# Interface swaps in a minibinder against a Shewanella Arm DNA-binding domain-containing protein

The target was an Arm DNA-binding domain-containing protein from an unclassified Shewanella.

Target sequence: MALSDSKLRNIKAPYHGPIEIADRDGLSVRITKNAVIAFYYRFRWQAKQQRIKIGRYPDIKLSVARATALEYRQLLVDNLDPRCHGINRGAARLLGDICNDFMKAYAYPQLSPTTVVLYESFISKYIVPNFNINVERYRYTEWIKLLDGVRNETTAANAGSILKRLKTVIRWSKARGEIKSSACL

Starting binder sequence: MSEIEEVYQEIADLIDRAEENGLSKEAERELRKLLIKFYHLALKDPDRERYMRVWNAFVELFQELLKRR

This is the structural model for those sequences.
């Protein structure tokens, strides 16, 4: 049974109807007794039921909520966790941002000055200028392009060292929950 | 507000009105025009992959409206 904007507009406090009303494509609303209306997307991730809050009506229009649900469906088809691609539409998680978070939270406090300089050089020379991409959309083909670009600019030994540092950054970021995609290294 | 986000809101508003009132021929023409514009803005945006998913979602919602005519 599909929602309509007129149904949502007419929900008033005190609310006595169903707490949850399904729409389509995994979209639903949850409604409180004070007529607070929130859109949710239901999905399965690694065989477990999950739910993500999209936002409140009317701040989020019904068409926006429906489009967002379809976006999440596309992410699931690509084996990307919709929770990592978030509700914040203006903020992409760029590889440079991930590297900077690693530097602030881990490298500066934990690593030797010599190692810190290696990471700073790696980020400034290779990541920020050429591969500051959205990490959740980073497919194997884009990964191969990064590796090939690095190999063309330096020796095979140095390219291997760069890859090792990148893998360290990515592993650290996954462990903190900042990267959820299985498509990343 | 960026141009792509303005077009996003215009498309969303037209879809909401069409869901309530049916898809008029005028609304259909405007949606087609805005979807083409959104597509070209998305291709140039640094977050191209996300905006292409948004565009795909809007096209699907538009196709559902067309089927109900």
């Amino acid at each position: 049974m599909a929602l309509s904007d007129s149904k949502l507009r007419n929900i008033k406090a005190p609310y006595h109807g169903p707490i949850e009303i399904a729409d389509r494509d995994g979209l639903s609303v949850r409604i409180t007794k004070n007529a607070v209306i929130a859109f949710y997307y239901r999905f399965r991730w690694q065989a477990k039921q999950q739910r993500i809050k999209i936002g409140r009506y009317p701040d989020i229009k019904l068409s926006v909520a429906r489009a967002t649900a379809l976006e999440y469906r596309q992410l699931l088809v690509d084996n990307l966790d919709p929770r990592c691609h978030g509700i914040n539409r203006g903020a992409a998680r760029l590889l440079g941002d991930i590297c900077n978070d690693f530097m602030k939270a881990y490298a500066y406090p934990q690593l030797s000055p010599t190692t810190v300089v290696l990471y700073e050089s790696f980020i400034s020379k290779y990541i920020v200028p050429n591969f500051n991409i959205n990490v959740e959309r980073y497919r194997y083909t884009e990964w191969i392009k990064l590796l090939d670009g690095v190999r063309n600019e330096t020796t095979a030994a140095n390219a291997g060292s760069i890859l090792k540092r990148l893998k360290t950054v990515i592993r650290w970021s996954k462990a903190r929950g900042e990267i959820k995609s299985s498509a990343c290294l | 507000m960026s141009e792509i986000e303005e077009v996003y809101q215009e498309i969303a508003d037209l879809i909401d009105r069409a869901e309530e009132n049916g898809l008029s021929k005028e609304a259909e023409r405007e949606l087609r025009k805005l979807l083409i514009k959104f597509y070209h803005l998305a291709l140039k945006d640094p977050d191209r992959e996300r905006y292409m998913r948004v565009w795909n979602a809007f096209v699907e919602l538009f196709q559902e409206l067309l089927k109900r005519r």

All structures and outcomes below are computational predictions, and none has been checked by experiment.

## Round 1: R68->Y

Predicted affinity decreased with R68->Y in the binder's third helix, so the starting design remained the parent, the best design so far. The swap removed a positive charge near target R24, but tyrosine found no lasting partner. Elsewhere, binder E20 lost its hold on target D5, while new polar contacts formed with target R9, K61 and R89. These mixed changes did not clearly explain the decrease.

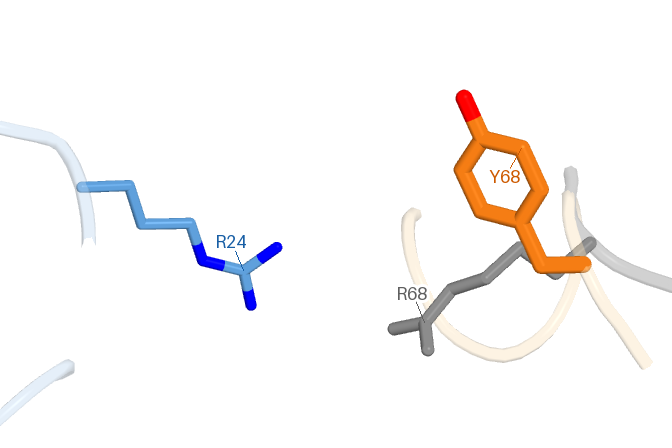
R68->Y near target R24, with the old side chain in gray, the new one in orange and target residues in blue. In every panel, a dashed line is a polar contact in that particular model; a bond that most other predictions lack is treated as absent in the text.

## Round 2: A12->T + N56->D + A57->G

This variant was expected to be a much weaker binder and was discarded. No reliable complex could be modelled. In the parent, the backbone of A12 in helix 1 hydrogen-bonded to target S63, while in helix 3, N56 hydrogen-bonded to target Q74 and A57 rested against target A67 and L70. Glycine may have cost both packing and helix stability, but no swap was isolated.

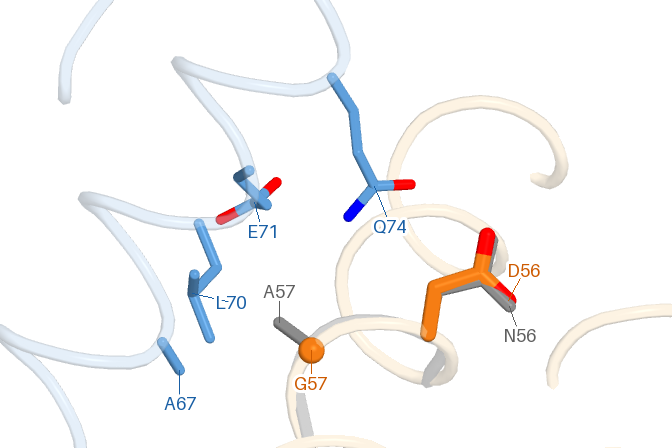
N56->D and A57->G, superimposed on the parent's pose, with target A67, L70, E71 and Q74.

## Round 3: A57->W

A57->W alone was predicted to diminish binding sharply and was dropped. The model gave no dependable placement for the binder. Alanine's methyl group had fitted against target A67 and L70, where a bulky indole probably left the helices unable to approach each other.

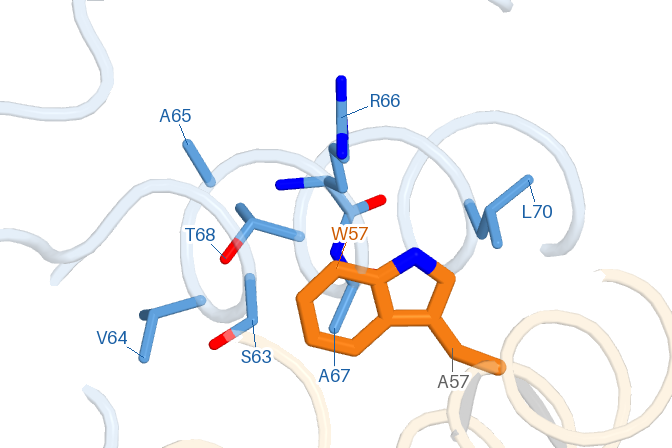
A57->W, superimposed on the parent's pose, with target S63 through T68 and L70.

## Round 4: Y8->N + F58->E + E64->D + R68->Y

Predicted affinity fell steeply with this combination, which gave no credible complex and was rejected. Binder Y8 had covered target V64, and binder F58 had lain against target A67. Replacing both rings with polar groups plausibly stripped away hydrophobic contact, although the accompanying swaps, including the already unfavorable R68->Y, prevented firm attribution.

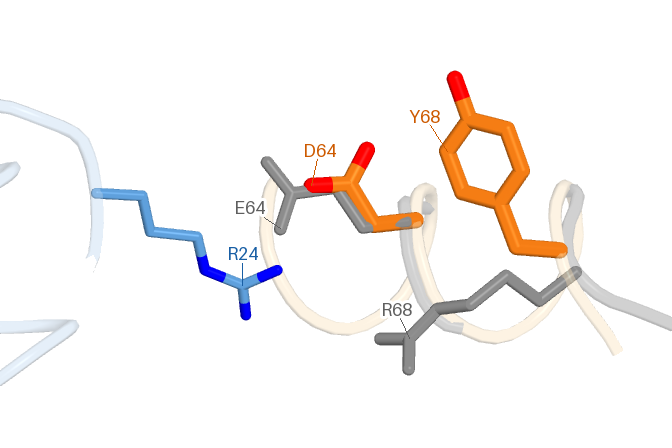
R68->Y and E64->D, superimposed on the parent's pose, beside target R24.

## Round 5: E64->D

With E64->D alone, the design was predicted to bind more tightly and became the parent. The glutamate in helix 3 had no persistent partner, whereas aspartate grazed target R24. The shorter acid may have held its charge in a better position near that arginine, though the contact was marginal. Binder Q9 also gained a hydrogen bond to target K61.

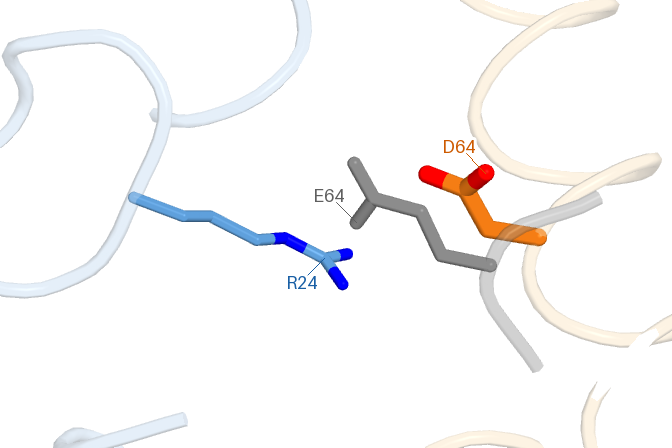
E64->D beside target R24.

## Round 6: Q9->D + E19->D + E26->R

These swaps were predicted to boost binding, and all were carried forward. In binder helix 1, D9 gave up glutamine's hydrogen bond to target K61, and D19 kept the salt bridge to target R66 but not the one to target R24. Position 26, in helix 2, engaged the target in neither form.

Binder D64 now formed a salt bridge with target R24, and binder R68 no longer sat close to that like charge. Binder loop residue D47 also paired with target R137. Better overall charge pairing may explain the gain, which could not be assigned to one swap.

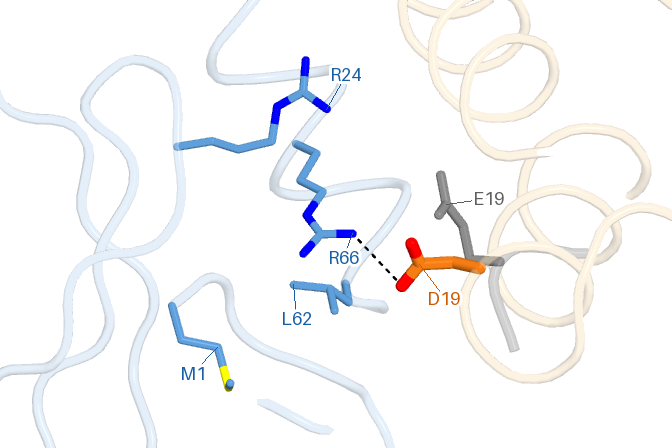
E19->D with target M1, R24, L62 and R66.

## Round 7: Y8->L

Y8->L lowered predicted affinity and was not retained. The tyrosine in helix 1 had spanned target V64 and R89, while leucine only brushed V64, suggesting that the smaller side chain covered this surface less well. Binder N56 also lost its hydrogen bond to target Q74, and binder D16 came near the similarly charged target D5.

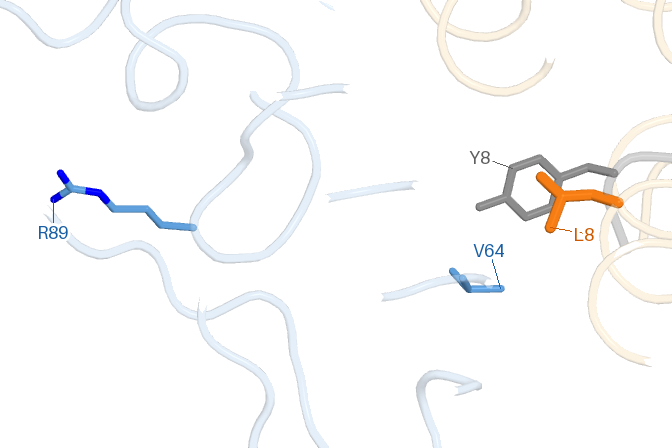
Y8->L with target V64 and R89.

## Round 8: D16->G + R53->K + L61->H

A far weaker binder was expected from this set, and the parent stood. The binding mode became uncertain. Binder D16 had hydrogen-bonded to both the backbone and side chain of target S63, which glycine has no side chain to do. Binder L61 had nestled among target R66, A67 and L70, a site probably less suited to polar histidine, and binder R53 had lain along target Q74 and L75. Any of these changes could have contributed.

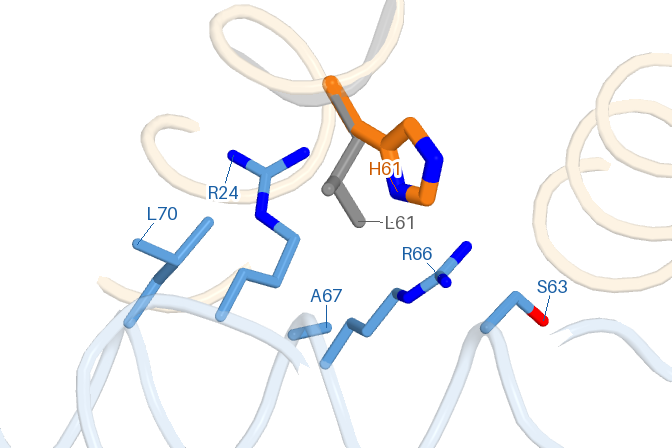
L61->H, superimposed on the parent's pose, with target R24, S63, R66, A67 and L70.

## Round 9: A12->I + R48->K + R53->K

Predicted affinity dropped markedly, and these swaps were set aside. No trustworthy complex emerged. Binder A12 sat close enough to target S63 for a backbone hydrogen bond, so branched isoleucine may have crowded the site. R48 in helix 3 had no regular target partner, but the change at binder R53 offered another possible cause.

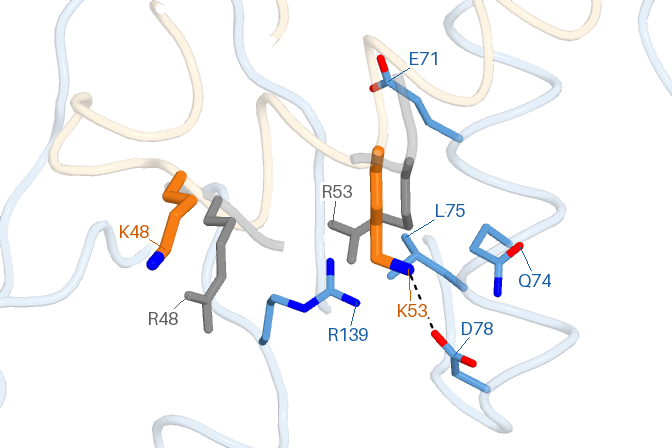
R53->K and R48->K with target E71, Q74, L75, D78 and R139.

## Round 10: A12->G + D19->R + R48->I

This design was predicted to bind much more weakly and was not kept. Its position on the target was unresolved. D19->R put a positive charge where the binder had formed a salt bridge with target R66, making repulsion a likely contributor. Glycine at binder position 12 may also have loosened the helix beside target S63.

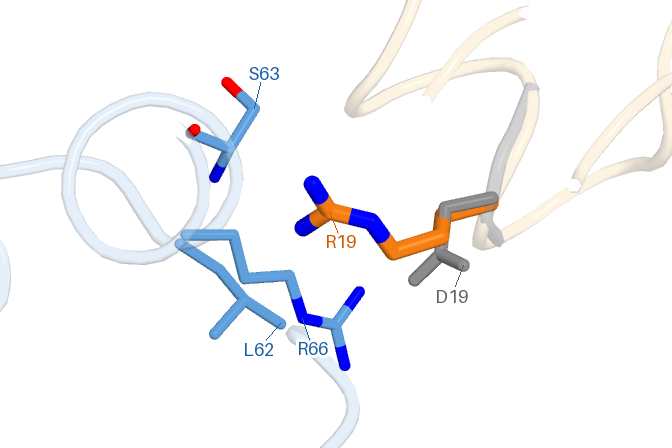
D19->R, superimposed on the parent's pose, with target L62, S63 and R66.

## Round 11: D47->L + R48->A + R53->K

The combination was predicted to diminish binding greatly, leaving the parent unchanged. The binder shifted on the target. Binder L47 could not reproduce aspartate's salt bridge and only skimmed target R137. Binder K53 lost arginine's contacts with target Q74 and L75, making just a faint one with target E71, while position 48 remained unengaged.

Contacts from binder Y8, E49 and V54 to target R89, R139 and E71, respectively, also disappeared. Every variant containing R53->K had fared badly in the predictions, but always alongside other swaps.

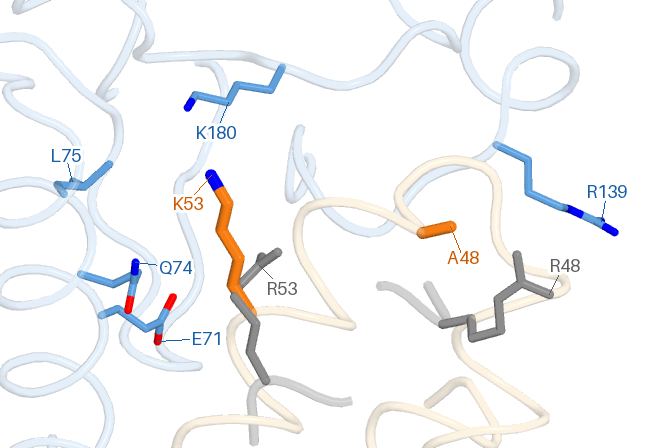
R53->K and R48->A with target E71, Q74, L75, R139 and K180.

## Round 12: Y8->Q + K25->R + E49->P + E60->Q

A large decrease in predicted affinity ruled out this variant. Binder Q8 kept only a trace of tyrosine's contact with target V64 and none with target R89. Binder P49 exchanged a salt bridge to target R139 for contact with target Y138 and E142. Binder Q60 stayed against target L70 without the salt bridge to target R73, and binder position 25 remained unengaged.

Proline may have distorted the start of helix 3, since binder R53 left target Q74 and binder V54 left target E71, but its effect was not isolated.

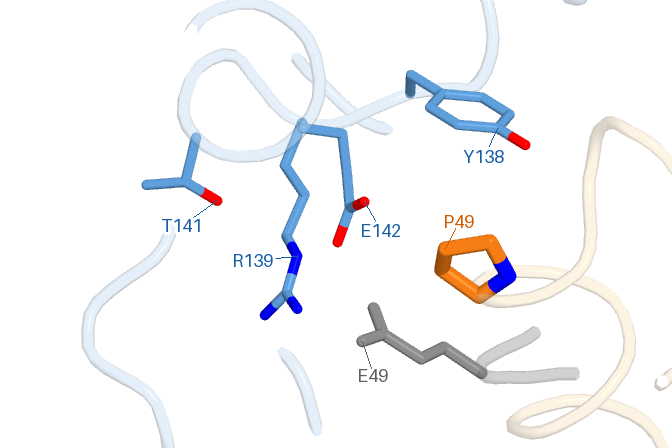
E49->P with target Y138, R139, T141 and E142.

## Round 13: E60->M

E60->M left predicted affinity essentially unchanged and was not adopted in this round. The glutamate in helix 3 had touched target L70 and paired with target R73, but also lay near the acidic target D25. Methionine kept only the L70 contact, so the lost attraction and the relieved repulsion may have roughly cancelled.

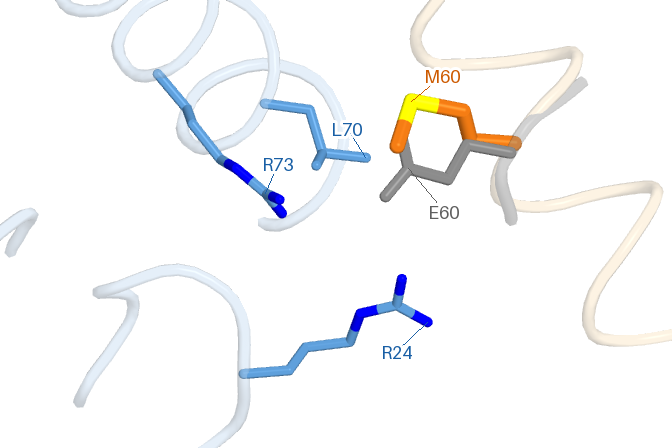
E60->M with target R24, L70 and R73.

## Round 14: D16->T + D47->W + R53->A

These swaps were expected to give a much weaker binder and were rejected. The model could not settle on a complex. They removed the binder's carboxylates facing target S63 and R137, along with its long side chain against target Q74 and L75. The losses were spread across the interface, and their separate costs were unknown.

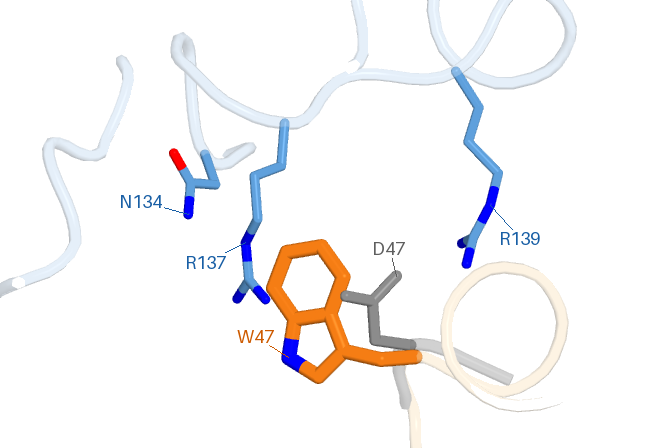
D47->W, superimposed on the parent's pose, with target N134, R137 and R139.

## Round 15: E49->I + V54->L + F58->L + E60->I

Predicted binding was about level with that of the parent, which was retained. In binder helix 3, I49 lost the salt bridge to target R139, and L58 reached target A67 less well than phenylalanine had. Binder L54 and I60 maintained contact with target E71 and L70, respectively. Binder Y8 left target R89, while binder D9 gained a backbone hydrogen bond to target K61. The result suggested some tolerance of aliphatic side chains along this helix.

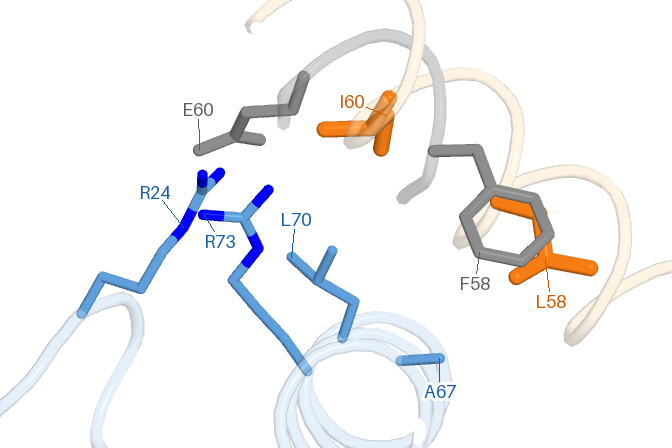
E60->I and F58->L with target R24, A67, L70 and R73.

## Round 16: V54->L

On its own, V54->L was predicted to make the design bind more weakly, and it was dropped. Leucine met target E71 just as valine had, offering no partner for its charge, and binder N56 lost its hydrogen bond to target Q74. The larger side chain may have nudged the helix, a cost perhaps offset by the other swaps in round 15.

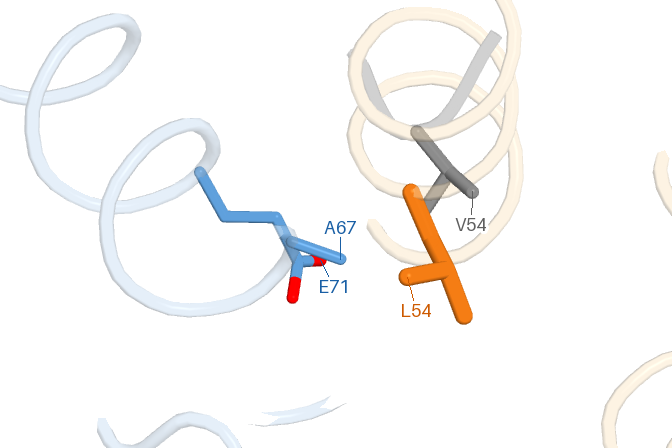
V54->L with target A67 and E71.

## Round 17: Y8->L + E10->R + V54->R + E60->M

Predicted affinity increased, and this variant replaced the parent. Binder R54 kept valine's contact with target E71, added a salt bridge to it and hydrogen-bonded to target T68. Binder M60 lay against target L70, while L8 and R10 made no sustained target contact. Binder D9 gained a salt bridge to target K61, and binder D16 reached target L62. In exchange, binder R50 lost its pairing with target E71, and binder R53 left target Q74.

Because Y8->L alone had been unfavorable and E60->M neutral, V54->R was the most plausible source of the gain, though it was never tested singly.

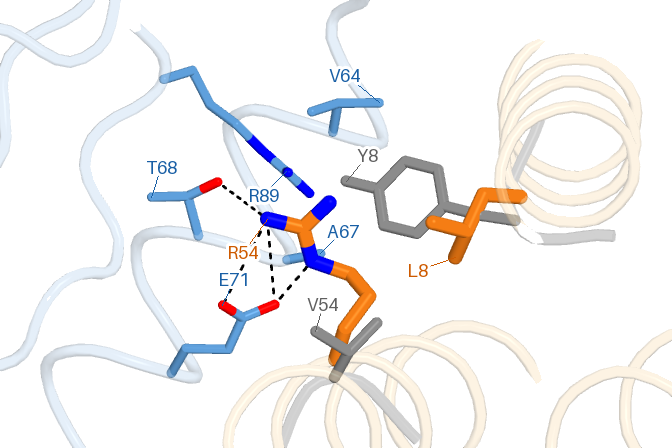
V54->R and Y8->L with target V64, A67, T68, E71 and R89.

## The final design and what the target favors

The round 17 design was the best overall and was predicted to bind far more tightly than the start, with a confidently modelled interface. It carried Y8->L + Q9->D + E10->R + E19->D + E26->R + V54->R + E60->M + E64->D.

Final binder sequence: MSEIEEVLDRIADLIDRADENGLSKRAERELRKLLIKFYHLALKDPDRERYMRRWNAFVMLFQDLLKRR

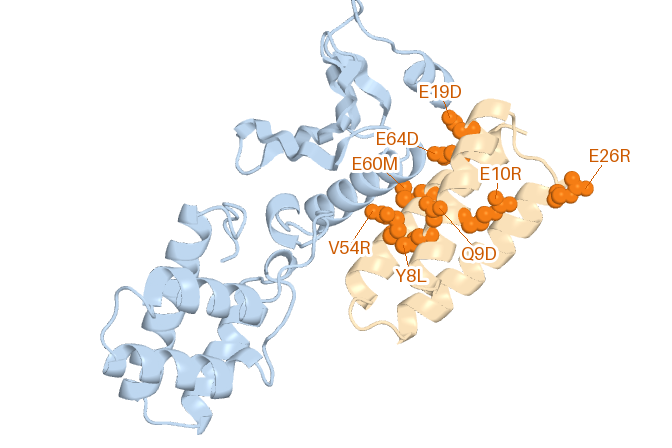
The final complex, with the target in pale blue, the binder in pale orange and side chains that differ from the start as orange spheres.

The predictions favored a close fit along the target helix running from L62 to L75. At its start, binder A12 and D16 hydrogen-bonded to target S63, with binder I15 alongside and binder E20 bonding to target S6. Around target A67 and L70, the preferred arrangement was a small residue at binder position 57 with hydrophobic neighbors such as F58 and L61. Position 60 tolerated either glutamate or methionine.

Around this core, the models favored complementary charges: binder aspartates at 9, 19, 47 and 64 facing target K61, R66, R137 and R24, and binder arginine at 54 facing target E71 and T68. Binder R53, against target L75, appeared worth keeping.

The predictions argued against tryptophan at binder position 57 and against leucine as a lone swap at 8 or 54. With less certainty, because these swaps came only in combinations, they also disfavored replacing A12, D16, D47 or R53, introducing polar residues at 8, 58 or 61, placing proline at 49 and putting a positive charge at 19.